The target is opine dehydrogenase from an Armatimonadota bacterium.

Target sequence: MAAIPAHRTPEVVGKLRTVFPQFVPGDNVMKTSLDNIGAIFHPAVTVLNAARIESTNGNFDFYTEGITSSVAIILESMDKERVHVAESLGFRAMTAREWLYTAYDANGRTLFEAIRNNRGYDNIKAPKTTFTRYITEDIPMSLVPIASLGQLSHVPTPTIDSIIMLGSLLHQTDYMSAGRSVKHMGLENMDLKNIRRFILEGEL

Starting minibinder sequence: SHRLRVTKTYEFRSKDKEKADNLEFLVYLGNAFLPGNLEIERREEPDGSIVLTVSVVVPEGFPEKEIKRLERHVELAIKLNQ

Co-folded model of the target and the binder:
């Protein structure tokens, strides 16, 4: 497959500052997590720090100050829900703790400890406002789909649902309705086995 | 911290908003469950075209099998929306 032409490459590199994980641009979506847990961390930490974001214009460290032990308990609960949804689809997803160890050599017996041992999270600033793609895109595009797949497979996702609700209230937008449910995914004609094959094997 | 690299970058272009939205969703779905990272940039051009740039981003030494899984996921997602 051919690489993207050079004129697009500089534009992509400017948007992909996440290649260097120490970057957290304010409302630049190119600072997505370099791991499969970004769907959990970004919207939850943003929602749970909304007052601090607004009162400081994002002038605090998103991970090292924004994720306290109490916030990490919530993140770990959401991560367990995501993993349970994956198990109901027939595969084992990597936990956030496992990913932090694999990607960052960050070890811990709890998610909080692993996050605190991840030097890649040092000095990453929070978004300047709550109107960031961490909410406007990650909630409808990541959390809602996980919750929708949970409903389809009878796996409860109450913590994820709570973050969707709080983010929706912050923006006065019904992200559950606007988001990508199973119907809007084009997956309503696929059974759970085919969804699993699509994700894990890149086949239908 | 591990050194990151981009293994492959894809571009998708369409004036069909629903196809572009569906491709973006399928990329987020893969990113939610597959180890590694699928990064996406979306923009609209003046002629009404929506351009999505998708990159597979992994640490140095990441298993080749997992890299191929990510790439096949994106390639199938693109194929489904062309």
């Amino acid at each position: 497959m051919a690489a993207i032409p050079a004129h697009r490459t500089p534009e992509v590199v400017g948007k992909l500052r996440t290649v260097f994980p120490q970057f957290v641009p304010g409302d630049n979506v190119m600072k997505t997590s370099l791991d499969n847990i970004g769907a959990i961390f970004h919207p939850a930490v943003t929602v749970l720090n909304a007052a601090r974001i607004e009162s400081t214009n994002g002038n605090f460290d998103f991970y090292t100050e924004g994720i306290t032990s109490s916030v990490a308990i919530i993140l770990e609960s959401m991560d367990k829900e995501r993993v349970h949804v994956a198990e109901s689809l027939g595969f084992r997803a990597m936990t956030a703790r496992e990913w932090l160890y694999t990607a960052y050599d960050a070890n811990g017996r709890t998610l909080f400890e692993a996050i605190r041992n991840n030097r890649g999270y040092d000095n990453i600033k929070a978004p300047k406002t709550t109107f960031t793609r961490y909410i406007t895109e990650d909630i409808p595009m990541s959390l809602v789909p996980i919750a929708s797949l949970g409903q389809l497979s009878h796996v409860p996702t109450p913590t994820i649902d709570s973050i969707i609700m709080l983010g929706s209230l912050l923006h006065q937008t019904d992200y559950m309705s606007a988001g990508r449910s199973v119907k809007h995914m084009g997956l309503e004609n696929m059974d759970l086995k085919n969804i699993r094959r699509f994700i894990l094997e890149g086949e239908l | 911290s591990h050194r990151l690299r981009v293994t492959k970058t894809y571009e998708f272009r369409s004036k069909d908003k629903e196809k572009a939205d569906n491709l973006e969703f399928l990329v987020y779905l893969g990113n939610a469950f597959l180890p590694g990272n699928l990064e996406i940039e979306r923009r609209e051009e003046p002629d009404g075209s929506i351009v999505l740039t998708v990159s597979v981003v992994v640490p140095e030494g990441f298993p080749e099998k997992e890299i191929k899984r990510l790439e096949r996921h994106v390639e199938l997602a693109i194929k489904l929306n062309q």

Every structure and every effect on binding described here comes from computation, not experiment.

## Variant 1

How does the variant with His2Ser, Tyr28Met, Gly36Glu and Glu41Tyr compare with the starting design in affinity?

Result: It is predicted to fall far short, and its placement on the target is uncertain. In the starting binder, Tyr28 hydrogen-bonds to the target's Glu137, which methionine cannot do well. Gly36 pairs backbones with the target's Asn36, in a loop that may need glycine's flexibility. Glu41 rests on the target's Met30, while His2 makes only glancing contact. No one mutation can be blamed.

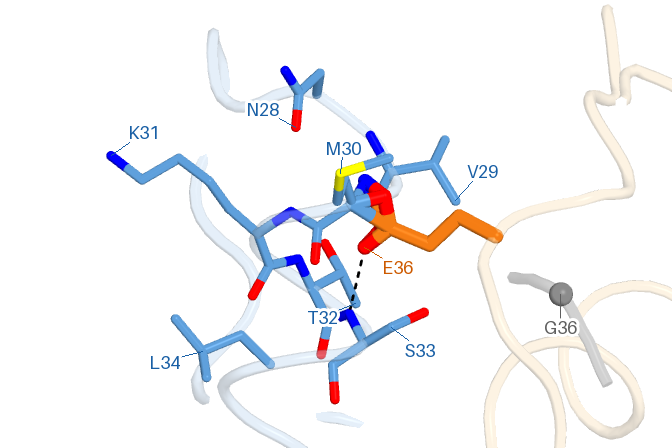
Gly36Glu near the target's Asn28 through Leu34, with the old side chain in gray, the new one in orange and target residues in blue. In every panel, a dashed line is a polar contact in that particular model; only those that persist from model to model count as bonds in the text.

## Variant 2

Is a variant with Phe25Val, Glu41Asp, Arg72Tyr and Glu75Arg likely to gain or lose affinity?

Result: It is predicted to lose a great deal, and no reliable complex emerges. The binder's Phe25, in the first helix, lies against the target's Pro145, Arg180 and Met185, a surface valine may be too small to cover. Aspartate also shortens the side chain touching the target's Met30. Arg72 and Glu75 have little or no contact to lose.

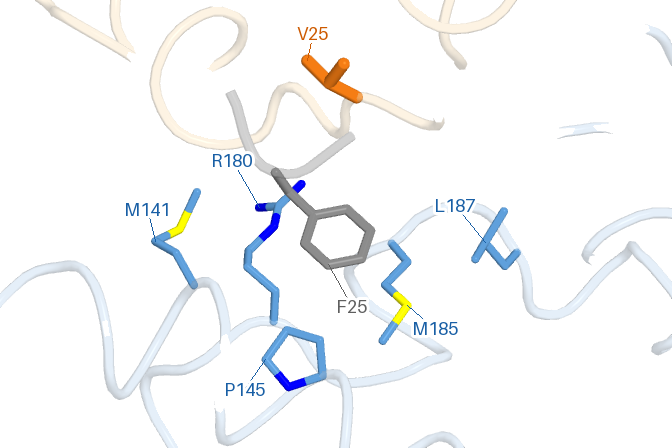
Phe25Val laid onto the earlier design's pose, near the target's Met141, Pro145, Arg180 and Met185.

## Variant 3

Does Pro59Met leave the binder binding better or worse?

Result: Worse, by prediction, with no dependable binding arrangement. The binder's Pro59, in the third strand, nestles against the target's Trp99 and Ala103. Methionine is also nonpolar, so the loss suggests that proline's compact shape or backbone rigidity matters here.

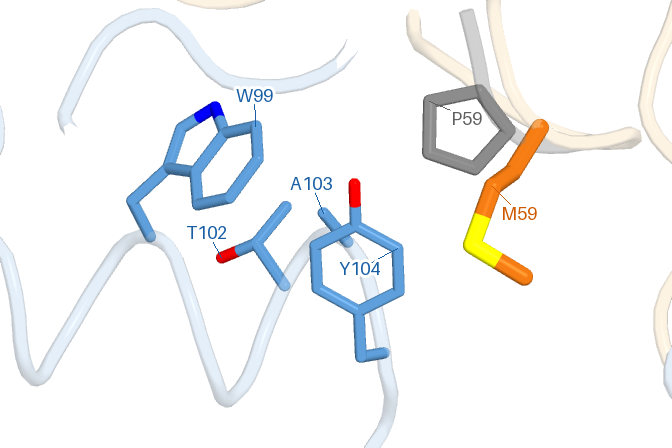
Pro59Met beside the target's Trp99, Thr102, Ala103 and Tyr104.

## Variant 4

How would Pro35Ile and Asn37Met change the interaction with the target?

Result: They are expected to weaken it, and the model cannot place the binder with confidence. The binder's loop residue Pro35 touches the target's Met94. Asn37, in the second strand, hydrogen-bonds to the backbone of the target's Ser33 and contacts its Leu34 and Asp35. Losing the loop's stiffness or that polar contact could be responsible.

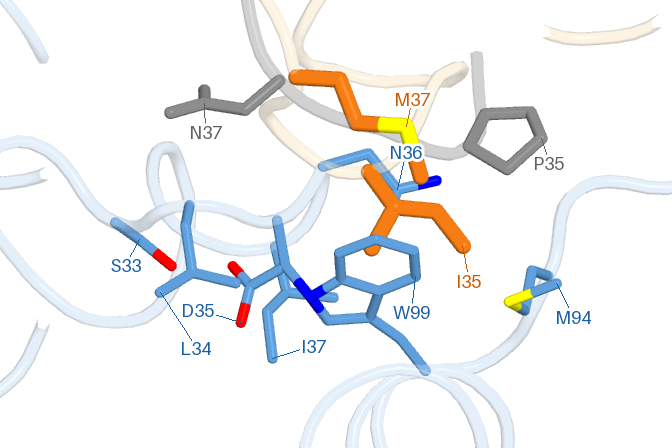
Pro35Ile and Asn37Met laid onto the earlier design's pose, near the target's Ser33 through Ile37, Met94 and Trp99.

## Variant 5

Would Thr7Val and Ala32Asp be a gain or a loss for binding?

Result: A predicted gain, and this becomes the best design so far. In the binder's first helix, Asp32 keeps alanine's backbone hydrogen bond to the target's Arg82 and its contact with Ile146, and now also touches and hydrogen-bonds to Ser142. The binder shifts, and its Asn31 bonds to the backbone of the target's Asp35. Fuller contact at position 32 is a plausible cause. Position 7 has no steady target contact either way, though its effect is not tested separately.

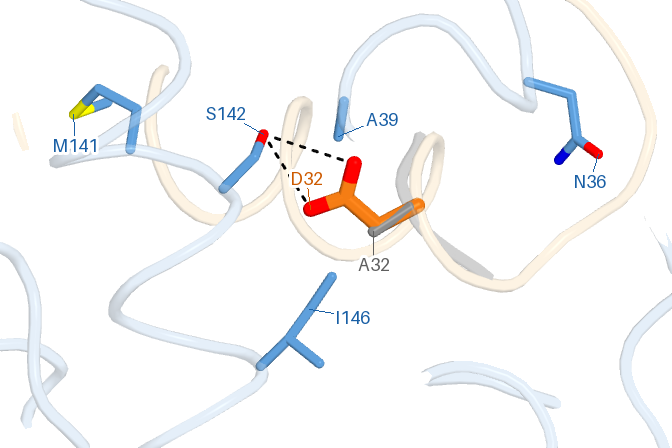
Ala32Asp among the target's Asn36, Ala39, Met141, Ser142 and Ile146.

## Variant 6

Does Asn31Ser make the binder stickier to the target?

Result: Yes, it is predicted to be stickier, and Ser31 is carried forward. Serine keeps the contact with the target's Leu34 but gives up asparagine's hydrogen bonds to Asp35 and Asn36. The binder's Leu34 and Asn37 also lose bonds to the target's Asn36. In exchange, the binder's Gly36 pairs backbones with that residue, and Ile40 reaches the target's Leu34. A smaller side chain may let the neighboring loop and strand settle more comfortably.

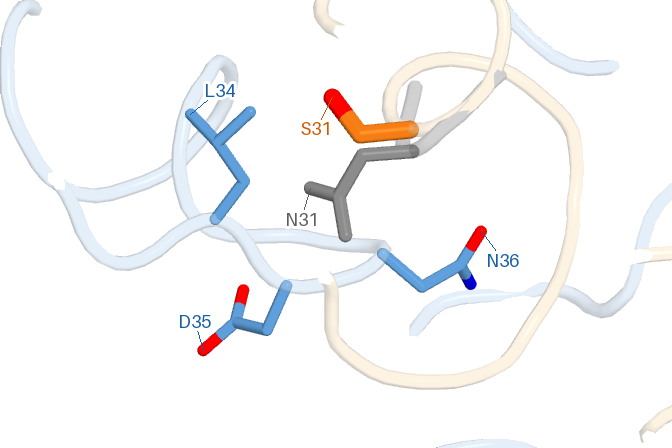
Asn31Ser next to the target's Leu34, Asp35 and Asn36.

## Variant 7

How does the variant with Glu24Asp, Leu29Lys, Asn37Gln and Ile40Val compare with the best design so far?

Result: Its computed affinity falls far short, and its position is unresolved. The binder's Leu29 only grazes the target's Leu149 and Ile199, but lysine would bring a charge to those oily residues. Ile40 pairs backbones with the target's Thr32 and leans on its Leu34, which valine may reach less well. Asn37 touches the target's Asp35 and Trp99, and Glu24 is marginal. Their separate effects are unknown.

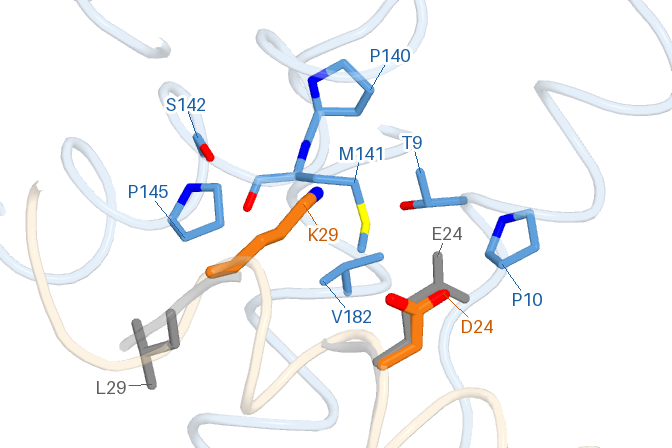
Leu29Lys and Glu24Asp laid onto the earlier design's pose, near the target's Pro140, Met141, Ser142 and Pro145.

## Variant 8

Is a variant with Tyr28Arg, Asp32Leu, Asn37Gly and Thr53Ile likely to gain or lose affinity?

Result: It is likely to gain, by prediction, and all four mutations join the best design so far. The binder's Arg28 keeps tyrosine's contacts with the target's Leu34 and Met141, and replaces the hydrogen bond to Glu137 with salt bridges to Glu137 and Asp138. That acidic pair suits arginine, despite the target's Arg133 nearby.

Leu32 gives up the hydrogen bond to the target's Ser142 but still lies against it and Ile146, so filling this space may matter more than polarity. Gly37 retains only faint contacts, and position 53 stays off the interface. As the binder shifts, the target's Asn36 bonds to the backbone of binder residues Ser31 and Leu34 instead of Gly36. The salt bridges are an appealing explanation, but no variant isolates them.

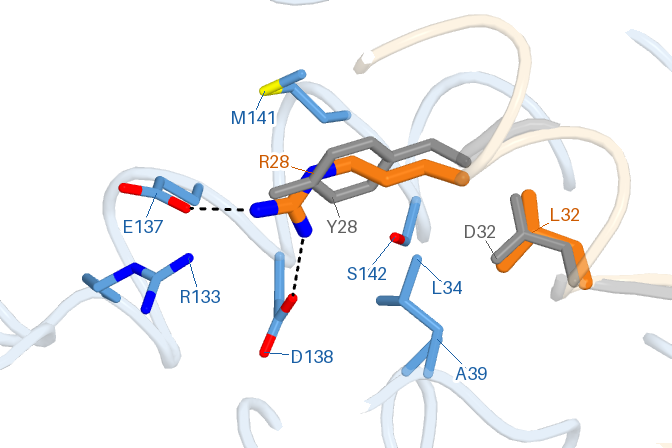
Tyr28Arg and Asp32Leu with the target's Leu34, Arg133, Glu137, Asp138, Met141 and Ser142.

## Variant 9

Do Arg28Phe, Glu39Arg, Arg72Gln and Leu76Ala leave binding better or worse?

Result: Worse, in the model. The binder shifts, and its Phe28 lies against the target's Phe23, Met141, Pro145 and Arg180, without arginine's salt bridges. Arg39 still touches the target's Lys31 but loses glutamate's salt bridge to it. Ala76 keeps contact with the target's Phe198, and position 72 remains peripheral. The new nonpolar contacts apparently do not make up for the lost charge pairing.

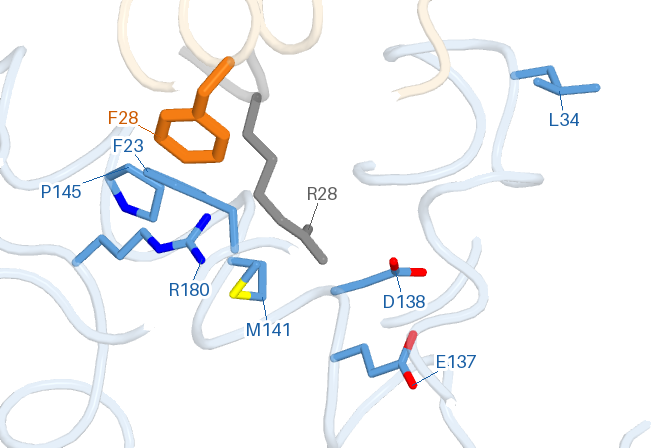
Arg28Phe with the target's Phe23, Glu137, Asp138, Met141, Pro145 and Arg180.

## Variant 10

How would Val27Arg and Leu29Val change the interaction?

Result: They are predicted to weaken it greatly, leaving no trustworthy arrangement. In the binder's first helix, Leu29 rests on the target's Ile199, and Val27 brushes the target's Leu34. Valine at 29 has less reach and suits a helix less well, while arginine at 27 adds bulk and charge. Either could be responsible.

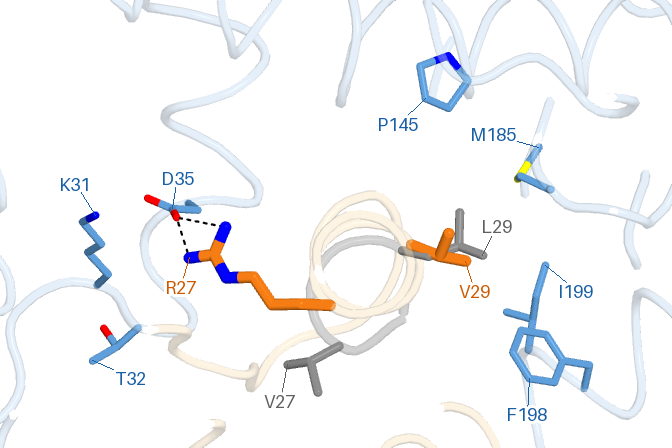
Leu29Val and Val27Arg with the target's Lys31, Thr32, Asp35, Phe198 and Ile199.

## Variant 11

Would His2Arg and Ser31Lys be a gain or a loss?

Result: A large predicted loss. In the best design so far, the binder's His2 hydrogen-bonds to the backbone of the target's Tyr101 and Thr102 and touches Thr102, Ala103 and Asp105. Arg2 holds none of these contacts. Lys31 meets the target's Asp35 instead of Leu34 and Asn36. The binder moves, and its Ile40 loses backbone pairing with the target's Thr32, so two separate patches appear to suffer.

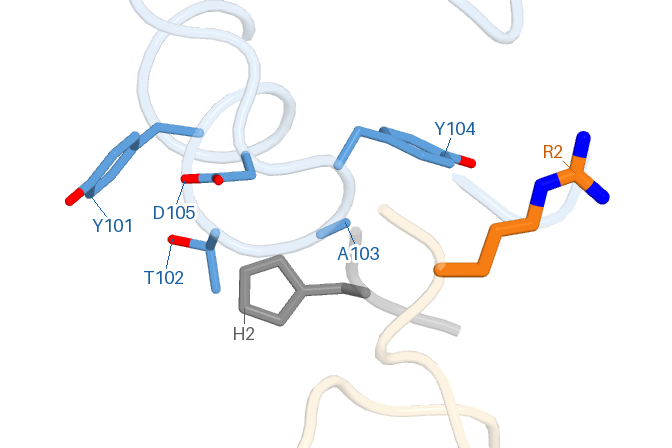
His2Arg beside the target's Tyr101 through Asp105.

## Variant 12

Do Ser31Asn and His73Phe make the binder stickier?

Result: No, it is modelled as much less sticky. The binder's Asn31 bonds to the backbone of the target's Leu34, but binder residues 31 and 34 both lose their bonds to the target's Asn36 as the binder shifts. In the second helix, Phe73 keeps histidine's contact with the target's Phe198 and adds Ile199. The outcome fits the earlier preference for serine over asparagine, though Phe73 may contribute.

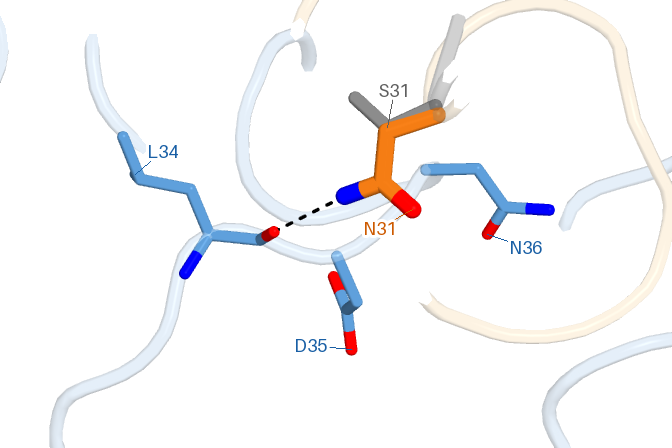
Ser31Asn beside the target's Leu34, Asp35 and Asn36.

## Variant 13

How does the variant with Leu4Asp and Pro59Arg compare with the best design so far?

Result: It falls far short in predicted affinity. The binder's Leu4 and Pro59 together cover the target's Trp99, Thr102, Ala103 and Tyr104. Asp4 makes no lasting contact, and Arg59 touches only Tyr104. The binder is displaced, and its Arg28 loses the salt bridge to the target's Asp138. Charged side chains seem ill suited to this largely nonpolar patch, and this replacement of Pro59, like methionine, removes its rigid ring.

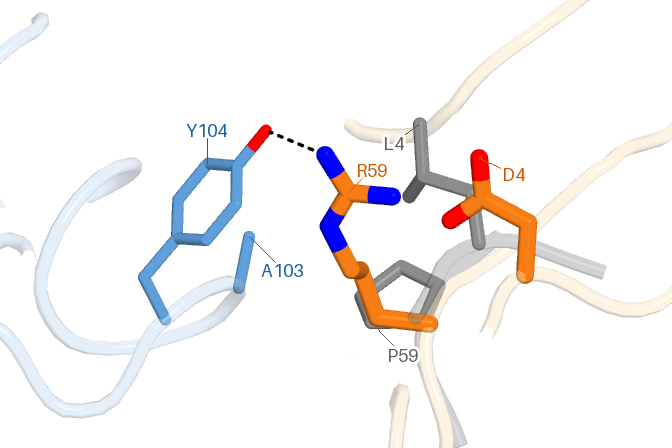
Pro59Arg and Leu4Asp near the target's Ala103 and Tyr104, with the old binder laid onto the new pose.

## Variant 14

Is a variant with Val27Ala and Arg42Gln likely to gain or lose affinity?

Result: It is expected to lose affinity. The binder's Ala27 drops valine's faint contact with the target's Leu34. Gln42, in the second strand, loses arginine's backbone pairing with the target's Met30 and only skims Arg17. The binder's Ser31 and Leu34 also release the target's Asn36. Glutamine could make the same backbone bonds as arginine, so the contacts do not explain why they vanish.

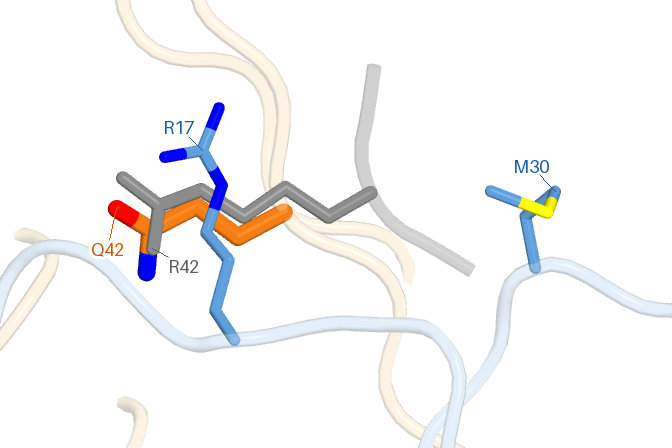
Arg42Gln with the target's Arg17 and Met30.

## Variant 15

Do Ser31Leu and Phe33Tyr leave binding better or worse?

Result: Worse, according to the prediction. The binder's Phe33 sits among the target's Val85, Ala86, Phe91, Leu149 and Ile199. Tyr33 keeps Ala86 and Phe91 but trades the others for Arg82 and Ala93, perhaps because its hydroxyl suits the oily pocket poorly. Leu31 touches the target's Leu34 and Asp35 but loses the bond to Asn36, and the binder shifts. Either mutation could account for the decline.

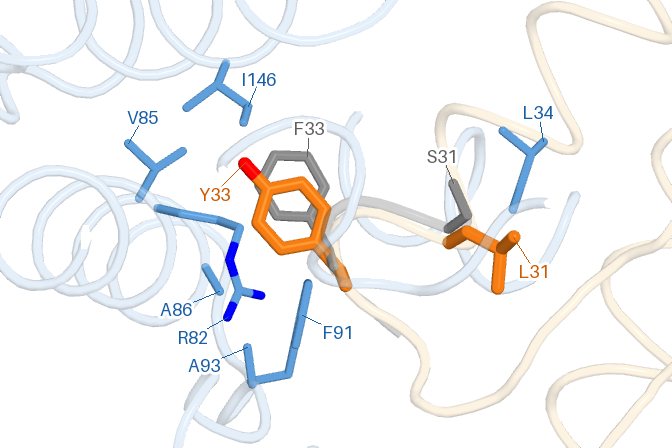
Phe33Tyr and Ser31Leu with the target's Leu34, Arg82, Val85, Ala86, Phe91 and Ala93.

## The final design

Variant 8 is the best overall, with a confidently modelled interface and far better predicted binding than the start. It carries Thr7Val, Tyr28Arg, Asn31Ser, Ala32Leu, Asn37Gly and Thr53Ile.

Final sequence: SHRLRVVKTYEFRSKDKEKADNLEFLVRLGSLFLPGGLEIERREEPDGSIVLIVSVVVPEGFPEKEIKRLERHVELAIKLNQ

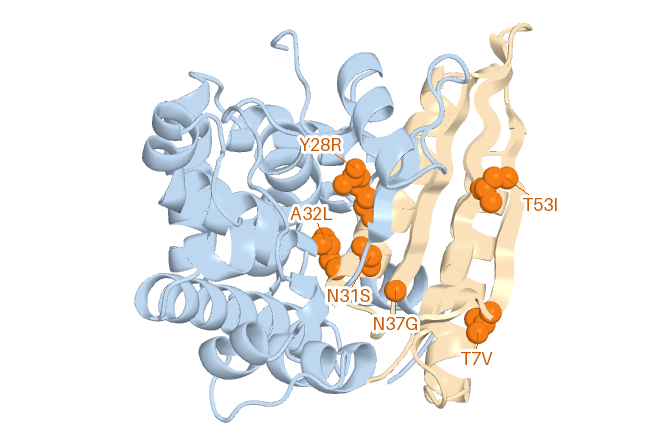
The whole final complex, with the target in pale blue, the binder in pale orange and side chains that differ from the start as orange spheres.

## What this target wants

The predictions favor a first helix with a nonpolar face: binder Phe25 on the target's Met141, Pro145 and Met185, Leu29 on Ile199, Leu32 on Ser142 and Ile146, and Phe33 in the pocket around Phe91. They favor arginine at binder position 28, facing the target's Glu137 and Asp138, and a small serine at 31, near its Leu34 and Asn36.

In the favored model, the binder's Leu38, Ile40 and Arg42 pair backbones with the target's Leu34, Thr32 and Met30, while Glu39 forms a salt bridge with its Lys31. The binder's His2, nonpolar Leu4 and rigid Pro59 cover the target's patch from Trp99 to Asp105, and His73, Leu76 and Leu80 rest on its Phe198.

The predictions disfavor larger side chains at binder position 31, replacing Pro59, shrinking Phe25 or Leu29, putting charge or hydroxyl groups against the nonpolar patches, and giving up the salt bridges. Only Asn31Ser and Pro59Met are tested alone, so the other preferences are inferences from combined mutations and modelled contacts.